The target is Replication initiator A N-terminal domain-containing protein, from Bacillota.

Target sequence: MELYTKESLKEVIEKSKDEFYMPKALFDHYKSLRLETKLAYVSILETMKNKAGYTTENTAYIKVDNPQIQVNLAKLANKEVNQEKVNKYLKELEEVELIKVDKQNIFVYDVLS

Starting minibinder sequence: SPRVRRLRAKYQAAARKWVANGEDAPGNEGNEDELEDSLHEFMLAVDEEGSQAFVFREFKQFQKFLDELKAAKAAQ

All structures and all changes in binding described here are computational predictions, and none has been checked by experiment.

## Variant 1: F54R

Binder F54, in helix 3, lies against target M22, K24 and F27, and its backbone hydrogen-bonds to that of M22. Can arginine take its place?

Result: Predicted binding is weaker, and the starting design remains the incumbent. The binder docks differently, with no lasting contact from R54. A charged, flexible side chain probably suits this largely nonpolar patch less well than a phenyl ring.

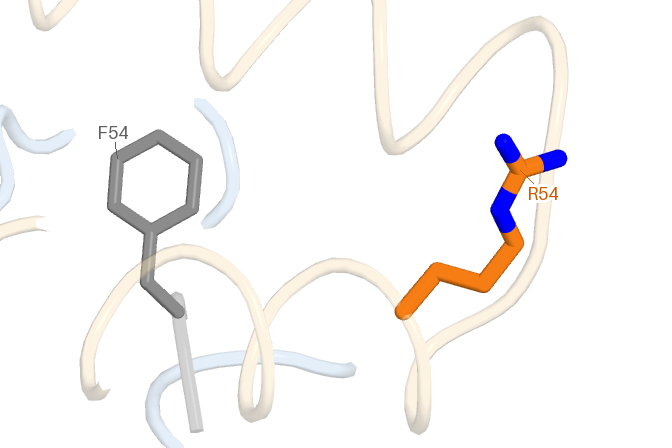
F54R, with the old binder overlaid on the new pose, the old side chain gray and the new orange; target residues, blue in other close-ups, are too distant to appear. Here and below, any dashes link polar atoms that lie close in one sampled model; the text follows the consensus of the predictions, so the two can differ.

## Variant 2: A53E + F54T + F56K

Near F54 in helix 3, binder A53 rests on target Y21, and binder F56 on target E19, F20 and L76. What happens when all three become polar?

Result: The combination is predicted to impair binding and is set aside. No reliable pose emerges. Lost nonpolar packing is a plausible cause, though no single mutation can be blamed.

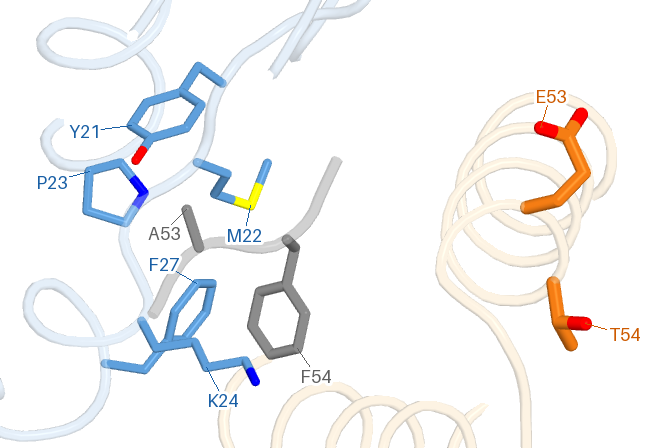
F54T and A53E, overlaid on the earlier pose, with target Y21, M22, P23, K24 and F27.

## Variant 3: F54W

Tryptophan keeps an aromatic ring where binder F54 meets target M22, K24 and F27. Does a larger ring help?

Result: F54W is expected to reduce affinity, so phenylalanine stays. The pose changes, and W54 finds no consistent partner. Together with F54R, this suggests that size and shape matter here.

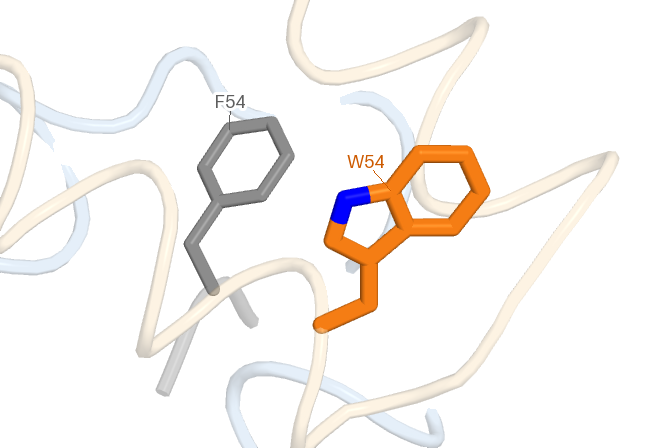
F54W, with the old binder overlaid on the new pose and no target residue near enough to show.

## Variant 4: D24R + A53W + F59M

Binder D24, in a loop, forms salt bridges with target R34, K79 and K85, close to the like charge of target E36. In helix 3, A53 touches target Y21, and F59 touches target M22, L39 and L76. How does a charge reversal fare alongside two nonpolar swaps?

Result: Predicted binding is much weaker, and the incumbent stands. The binder cannot be placed with confidence. Arginine may repel the basic cluster, but the other mutations could also contribute.

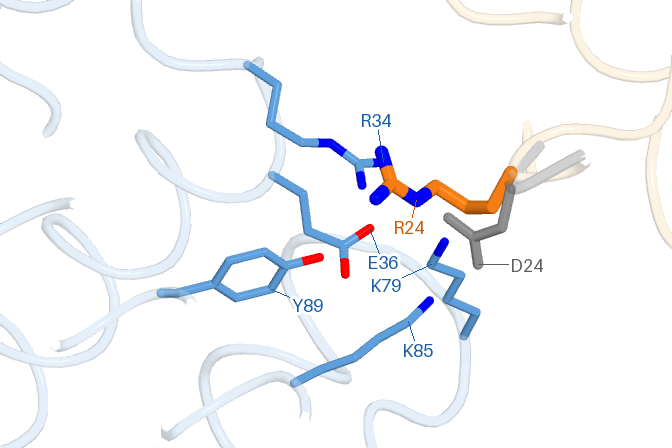
D24R, overlaid on the earlier pose, with target R34, E36, K79, K85 and Y89.

## Variant 5: D47S

Binder D47, in helix 2, makes a salt bridge with target K24. What follows from trading its charge for a small hydroxyl?

Result: D47S is predicted to improve binding and becomes the incumbent. S47 hydrogen-bonds to target K24, which also gains bonds from binder S51 and the backbone of binder E48. Binder H40 gains a bond to target D28, while binder E32 and E36 lose some contacts. The smaller residue may let a hydrogen-bond network settle around the lysine.

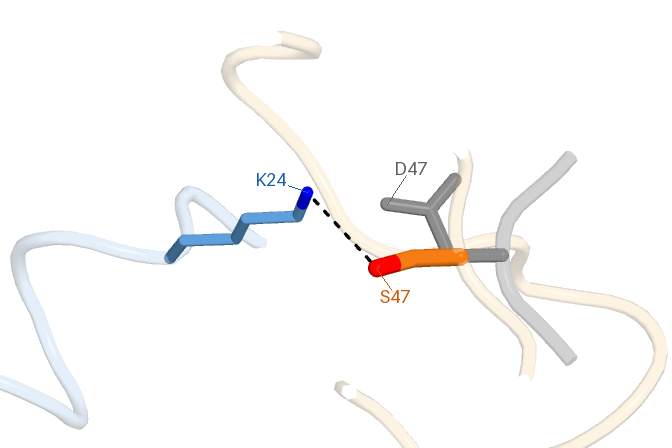
D47S with target K24.

## Variant 6: E23I + D24A + F59H

In the binder loop, E23 grazes target K79 and D24 pairs with the basic cluster. Binder F59 sits against target M22, L39 and L76. What if the loop loses both acids and the ring becomes more polar?

Result: The set is predicted to be strongly deleterious and is dropped. There is no trustworthy pose to inspect, but lost salt bridges and poorer nonpolar packing are both possible causes.

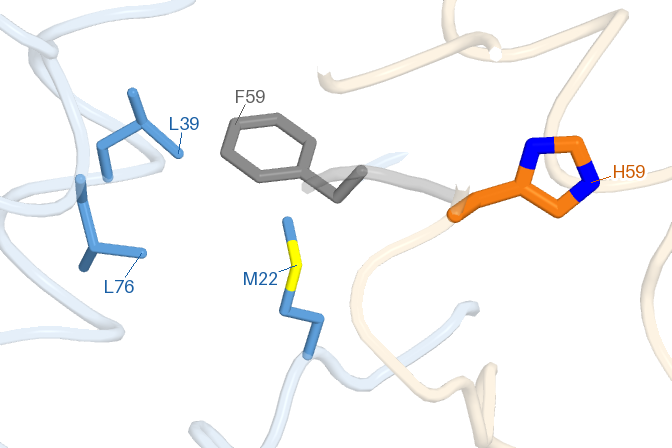
F59H, overlaid on the earlier pose, with target M22, L39 and L76.

## Variant 7: D24Q

Glutamine is polar but uncharged. Can it stand in for binder D24 beside target R34, K79 and K85?

Result: D24Q is expected to reduce affinity greatly, so aspartate stays. This mutation alone leaves the pose uncertain, suggesting that the incumbent depends on the loop's negative charge.

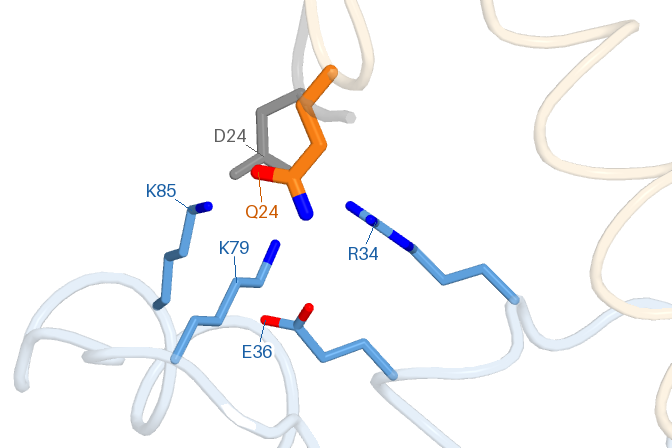
D24Q, overlaid on the earlier pose, with target R34, E36, K79 and K85.

## Variant 8: K70Y

Binder K70, in helix 3, hydrogen-bonds to the backbone of target N78. How does tyrosine compare?

Result: Predicted binding is weaker, and lysine is kept. Y70 only brushes target N78 and K79. The rigid ring probably cannot reproduce the bond that flexible lysine makes to this loop.

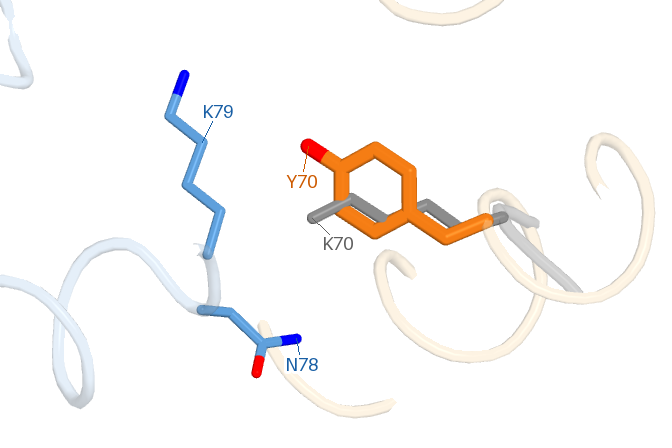
K70Y with target N78 and K79.

## Variant 9: L66M

Binder L66, a helical turn earlier, makes only glancing contact with target N78. Does a more flexible nonpolar side chain change anything?

Result: L66M is predicted to be neutral and is not adopted. M66 has no persistent contact, as befits a peripheral position. Binder D24 loses its salt bridge to target K85 at no evident cost.

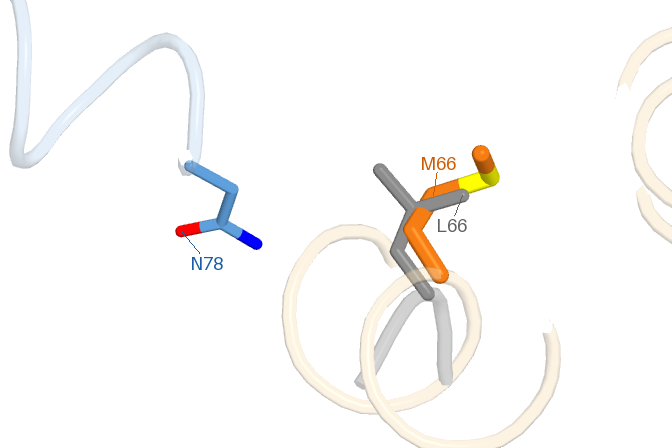
L66M with target N78.

## Variant 10: Q52D + F56V + F59E

In helix 3, binder Q52 bonds to target K15 and the K24 backbone, and touches target L112. Binder F56 and F59 together cover target E19, F20, M22, L39 and L76. Will this surface take two acids and a valine?

Result: The trio is predicted to impair binding severely and is rejected. No dependable pose is found. Removing two rings and putting a charge against nonpolar residues probably hurts, although the effects cannot be separated.

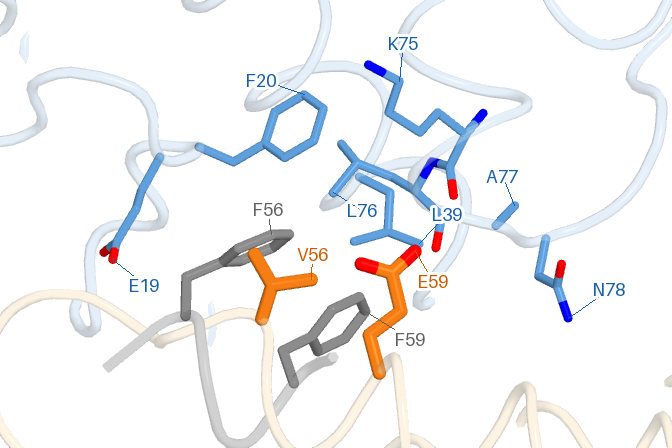
F56V and F59E with target E19, F20, L39, K75, L76, A77 and N78.

## Variant 11: H40V

Binder H40, in helix 2, leans on target F27 and D28 and hydrogen-bonds to the latter. What does a small nonpolar residue do here?

Result: H40V is predicted to be deleterious, and histidine stays. V40 scarcely reaches target F27. Binder E48 also loses its bond to target K24, and binder F54 its packing on target F27. Valine seems to lack the necessary reach and polarity.

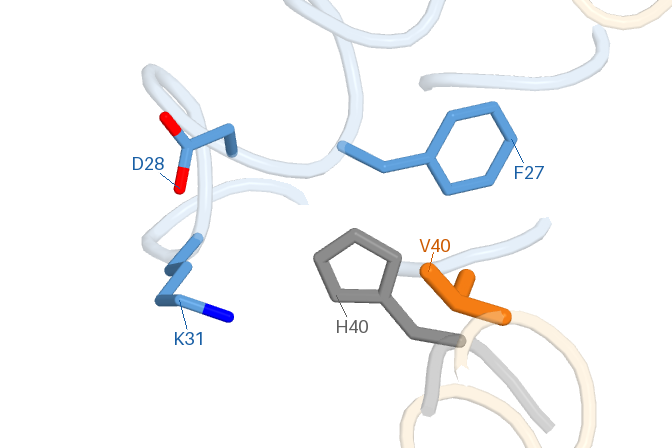
H40V with target F27, D28 and K31.

## Variant 12: D24R + A53L + F59S

Binder D24 faces the basic cluster, A53 meets target Y21, and F59 meets target M22, L39 and L76. How does the charge reversal do with leucine and serine as companions?

Result: Predicted binding is far weaker, leaving the incumbent in place. The pose is unresolved. The outcome agrees with the other D24 replacements, though losing the F59 ring may add to it.

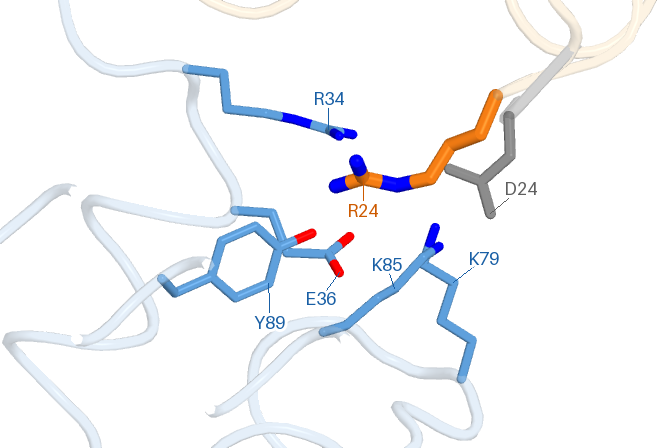
D24R, overlaid on the earlier pose, with target R34, E36, K79, K85 and Y89.

## Variant 13: S47T

Binder S47 hydrogen-bonds to target K24. Does an extra methyl group matter?

Result: Predicted binding is about the same, so serine remains. T47 rests against target K24, which loses a bond from binder S51 and gains one from the backbone of binder E49. Binder Q63 adds a backbone bond to target N78. These exchanges may roughly cancel.

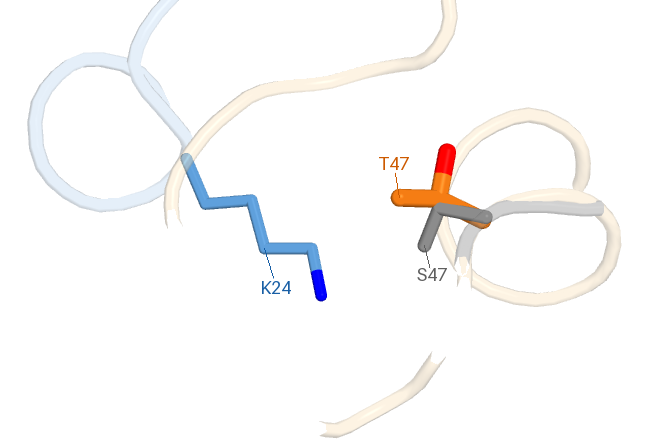
S47T with target K24.

## Variant 14: E48G

Binder E48, in helix 2, bonds to target K24 through its backbone. Is its side chain needed?

Result: E48G is expected to reduce affinity and is not kept. The backbone bond survives, but binder S51 loses its bond to target K24. Glycine may loosen the end of the helix that organizes this network.

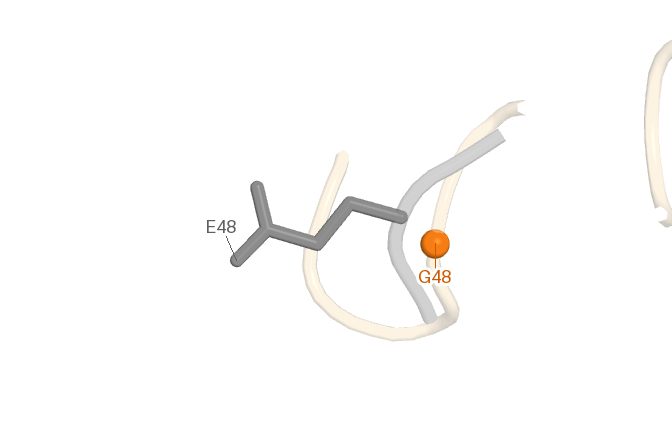
E48G, with no target residue near enough to show.

## Variant 15: S47E

Glutamate would replace the hydroxyl that binder S47 offers target K24 with a longer, negatively charged side chain. Which does the site prefer?

Result: S47E is predicted to impair binding sharply, and serine stays. No convincing pose is obtained. Since serine and threonine both do better than either acid, the site appears to favor a small, neutral residue, perhaps because target D28 is nearby.

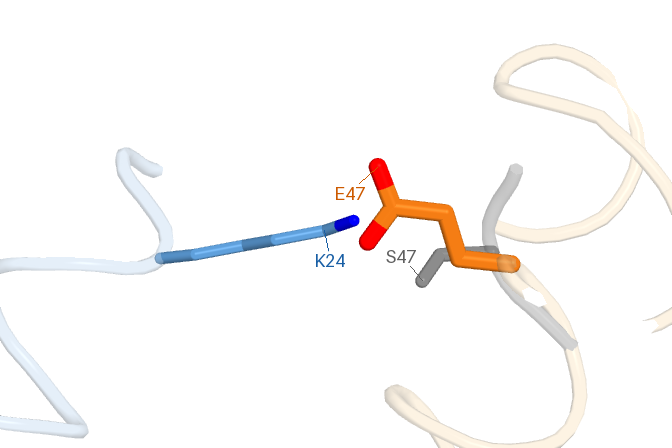
S47E, overlaid on the earlier pose, with target K24.

## Variant 16: K60M

Binder K60, in helix 3, only skims target E19. What does uncharged methionine do in its place?

Result: K60M is expected to enhance affinity greatly and becomes the incumbent. M60 makes no stable contact, but the pose shifts. Binder W18 and E32 now lie against target K79, with E32 also near the like charge of target E36. Binder D24 moves away from that acid and loses its bridges to target K79 and K85. The contacts at position 60 do not explain the gain, which may come from the repositioning.

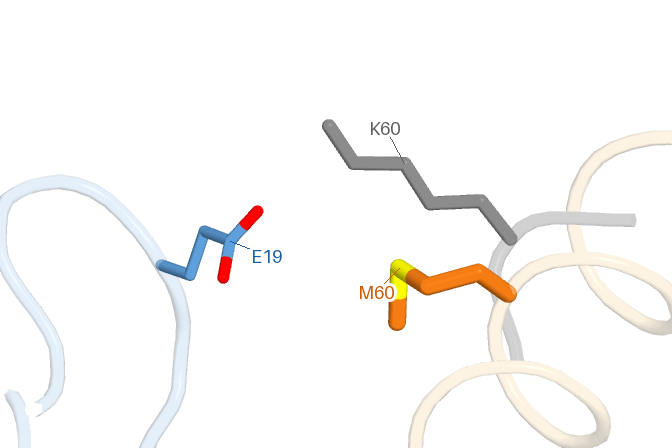
K60M with target E19.

## Variant 17: E23G + E36F + M60K

Neither binder E23 nor M60 holds a steady contact. Binder E36, in helix 2, touches target L35 and the target's own E36, bonding to its backbone while the two negative charges sit close. What comes of a loop glycine, a new ring and the return of lysine?

Result: Predicted binding is stronger, and this becomes the incumbent. F36 nestles against target E36, A77 and K79, while K60 forms a salt bridge with target E19 and touches target F20. Binder D24 gains contacts with target K79 and E80. Binder E48 loses a bridge to target K31, and binder Q63 a bond to target N78. Replacing repulsion with packing plausibly helps, but no mutation is tested alone.

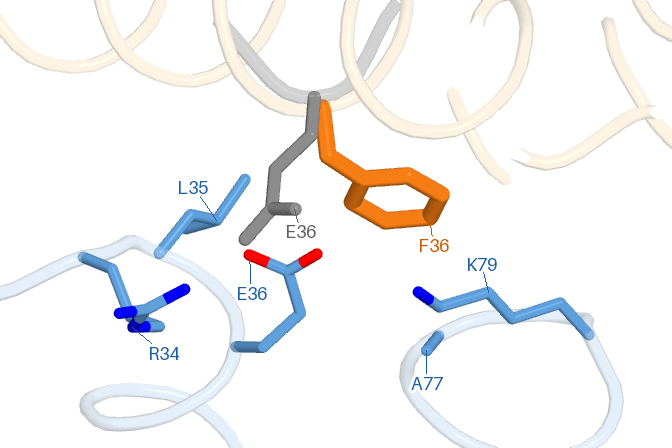
E36F with target R34, L35, E36, A77 and K79.

## Variant 18: K60Y

Binder K60 now pairs with target E19 and lies against target F20. What if it becomes tyrosine?

Result: K60Y is predicted to be neutral, so lysine is retained. Y60 keeps no regular contact, suggesting that the salt bridge adds little overall.

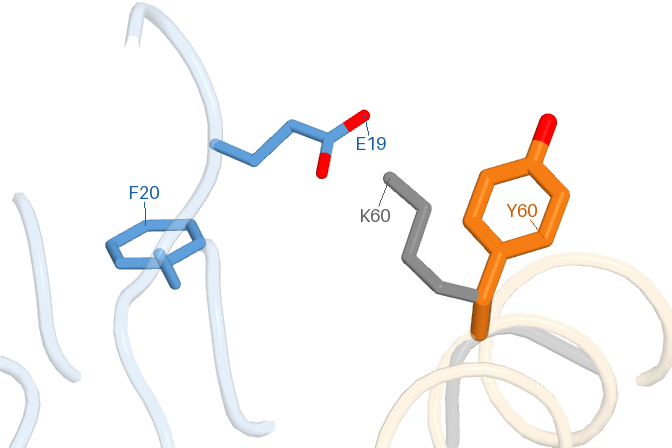
K60Y with target E19 and F20.

## What the predictions favor

The best design is variant 17, which differs from the start by E23G + E36F + D47S and has far stronger predicted binding.

Final sequence: SPRVRRLRAKYQAAARKWVANGGDAPGNEGNEDELFDSLHEFMLAVSEEGSQAFVFREFKQFQKFLDELKAAKAAQ

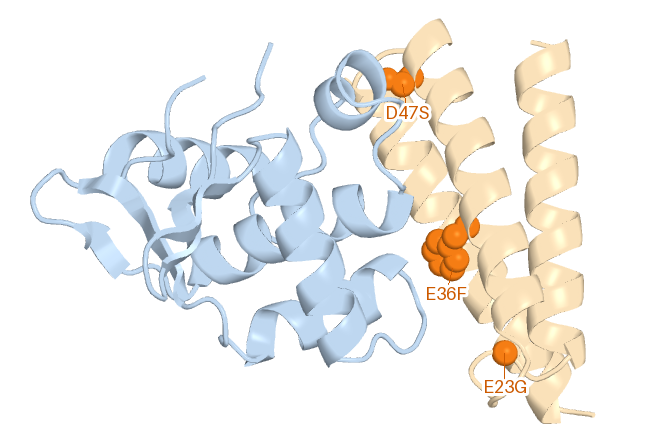
The final complex, with the target pale blue, the binder pale orange and side chains that differ from the start as orange spheres.

The predictions favor a nonpolar core. In the confidently modelled final interface, binder F56 and F59 cover the patch formed by target F20, M22, L39 and L76, while binder M43, L44 and V55 surround target F27. Binder W18 and F36 rest on target K79, which also pairs with binder E32.

Around that core, they favor well-placed polar groups: a small hydroxyl at binder position 47 for target K24 and D28, histidine at 40, and binder Q63, D67 and K70 along the target stretch from L76 to N78. Binder position 66 tolerates methionine, and the effect of position 60 seems to depend on the pose.

The changes to avoid, all tested before the pose shifts in variant 16, are an acid at binder position 47, glycine at 48, valine at 40, tyrosine at 70, and replacement of D24 or F54. Combinations that remove the rings of F56 or F59 are also predicted to weaken binding.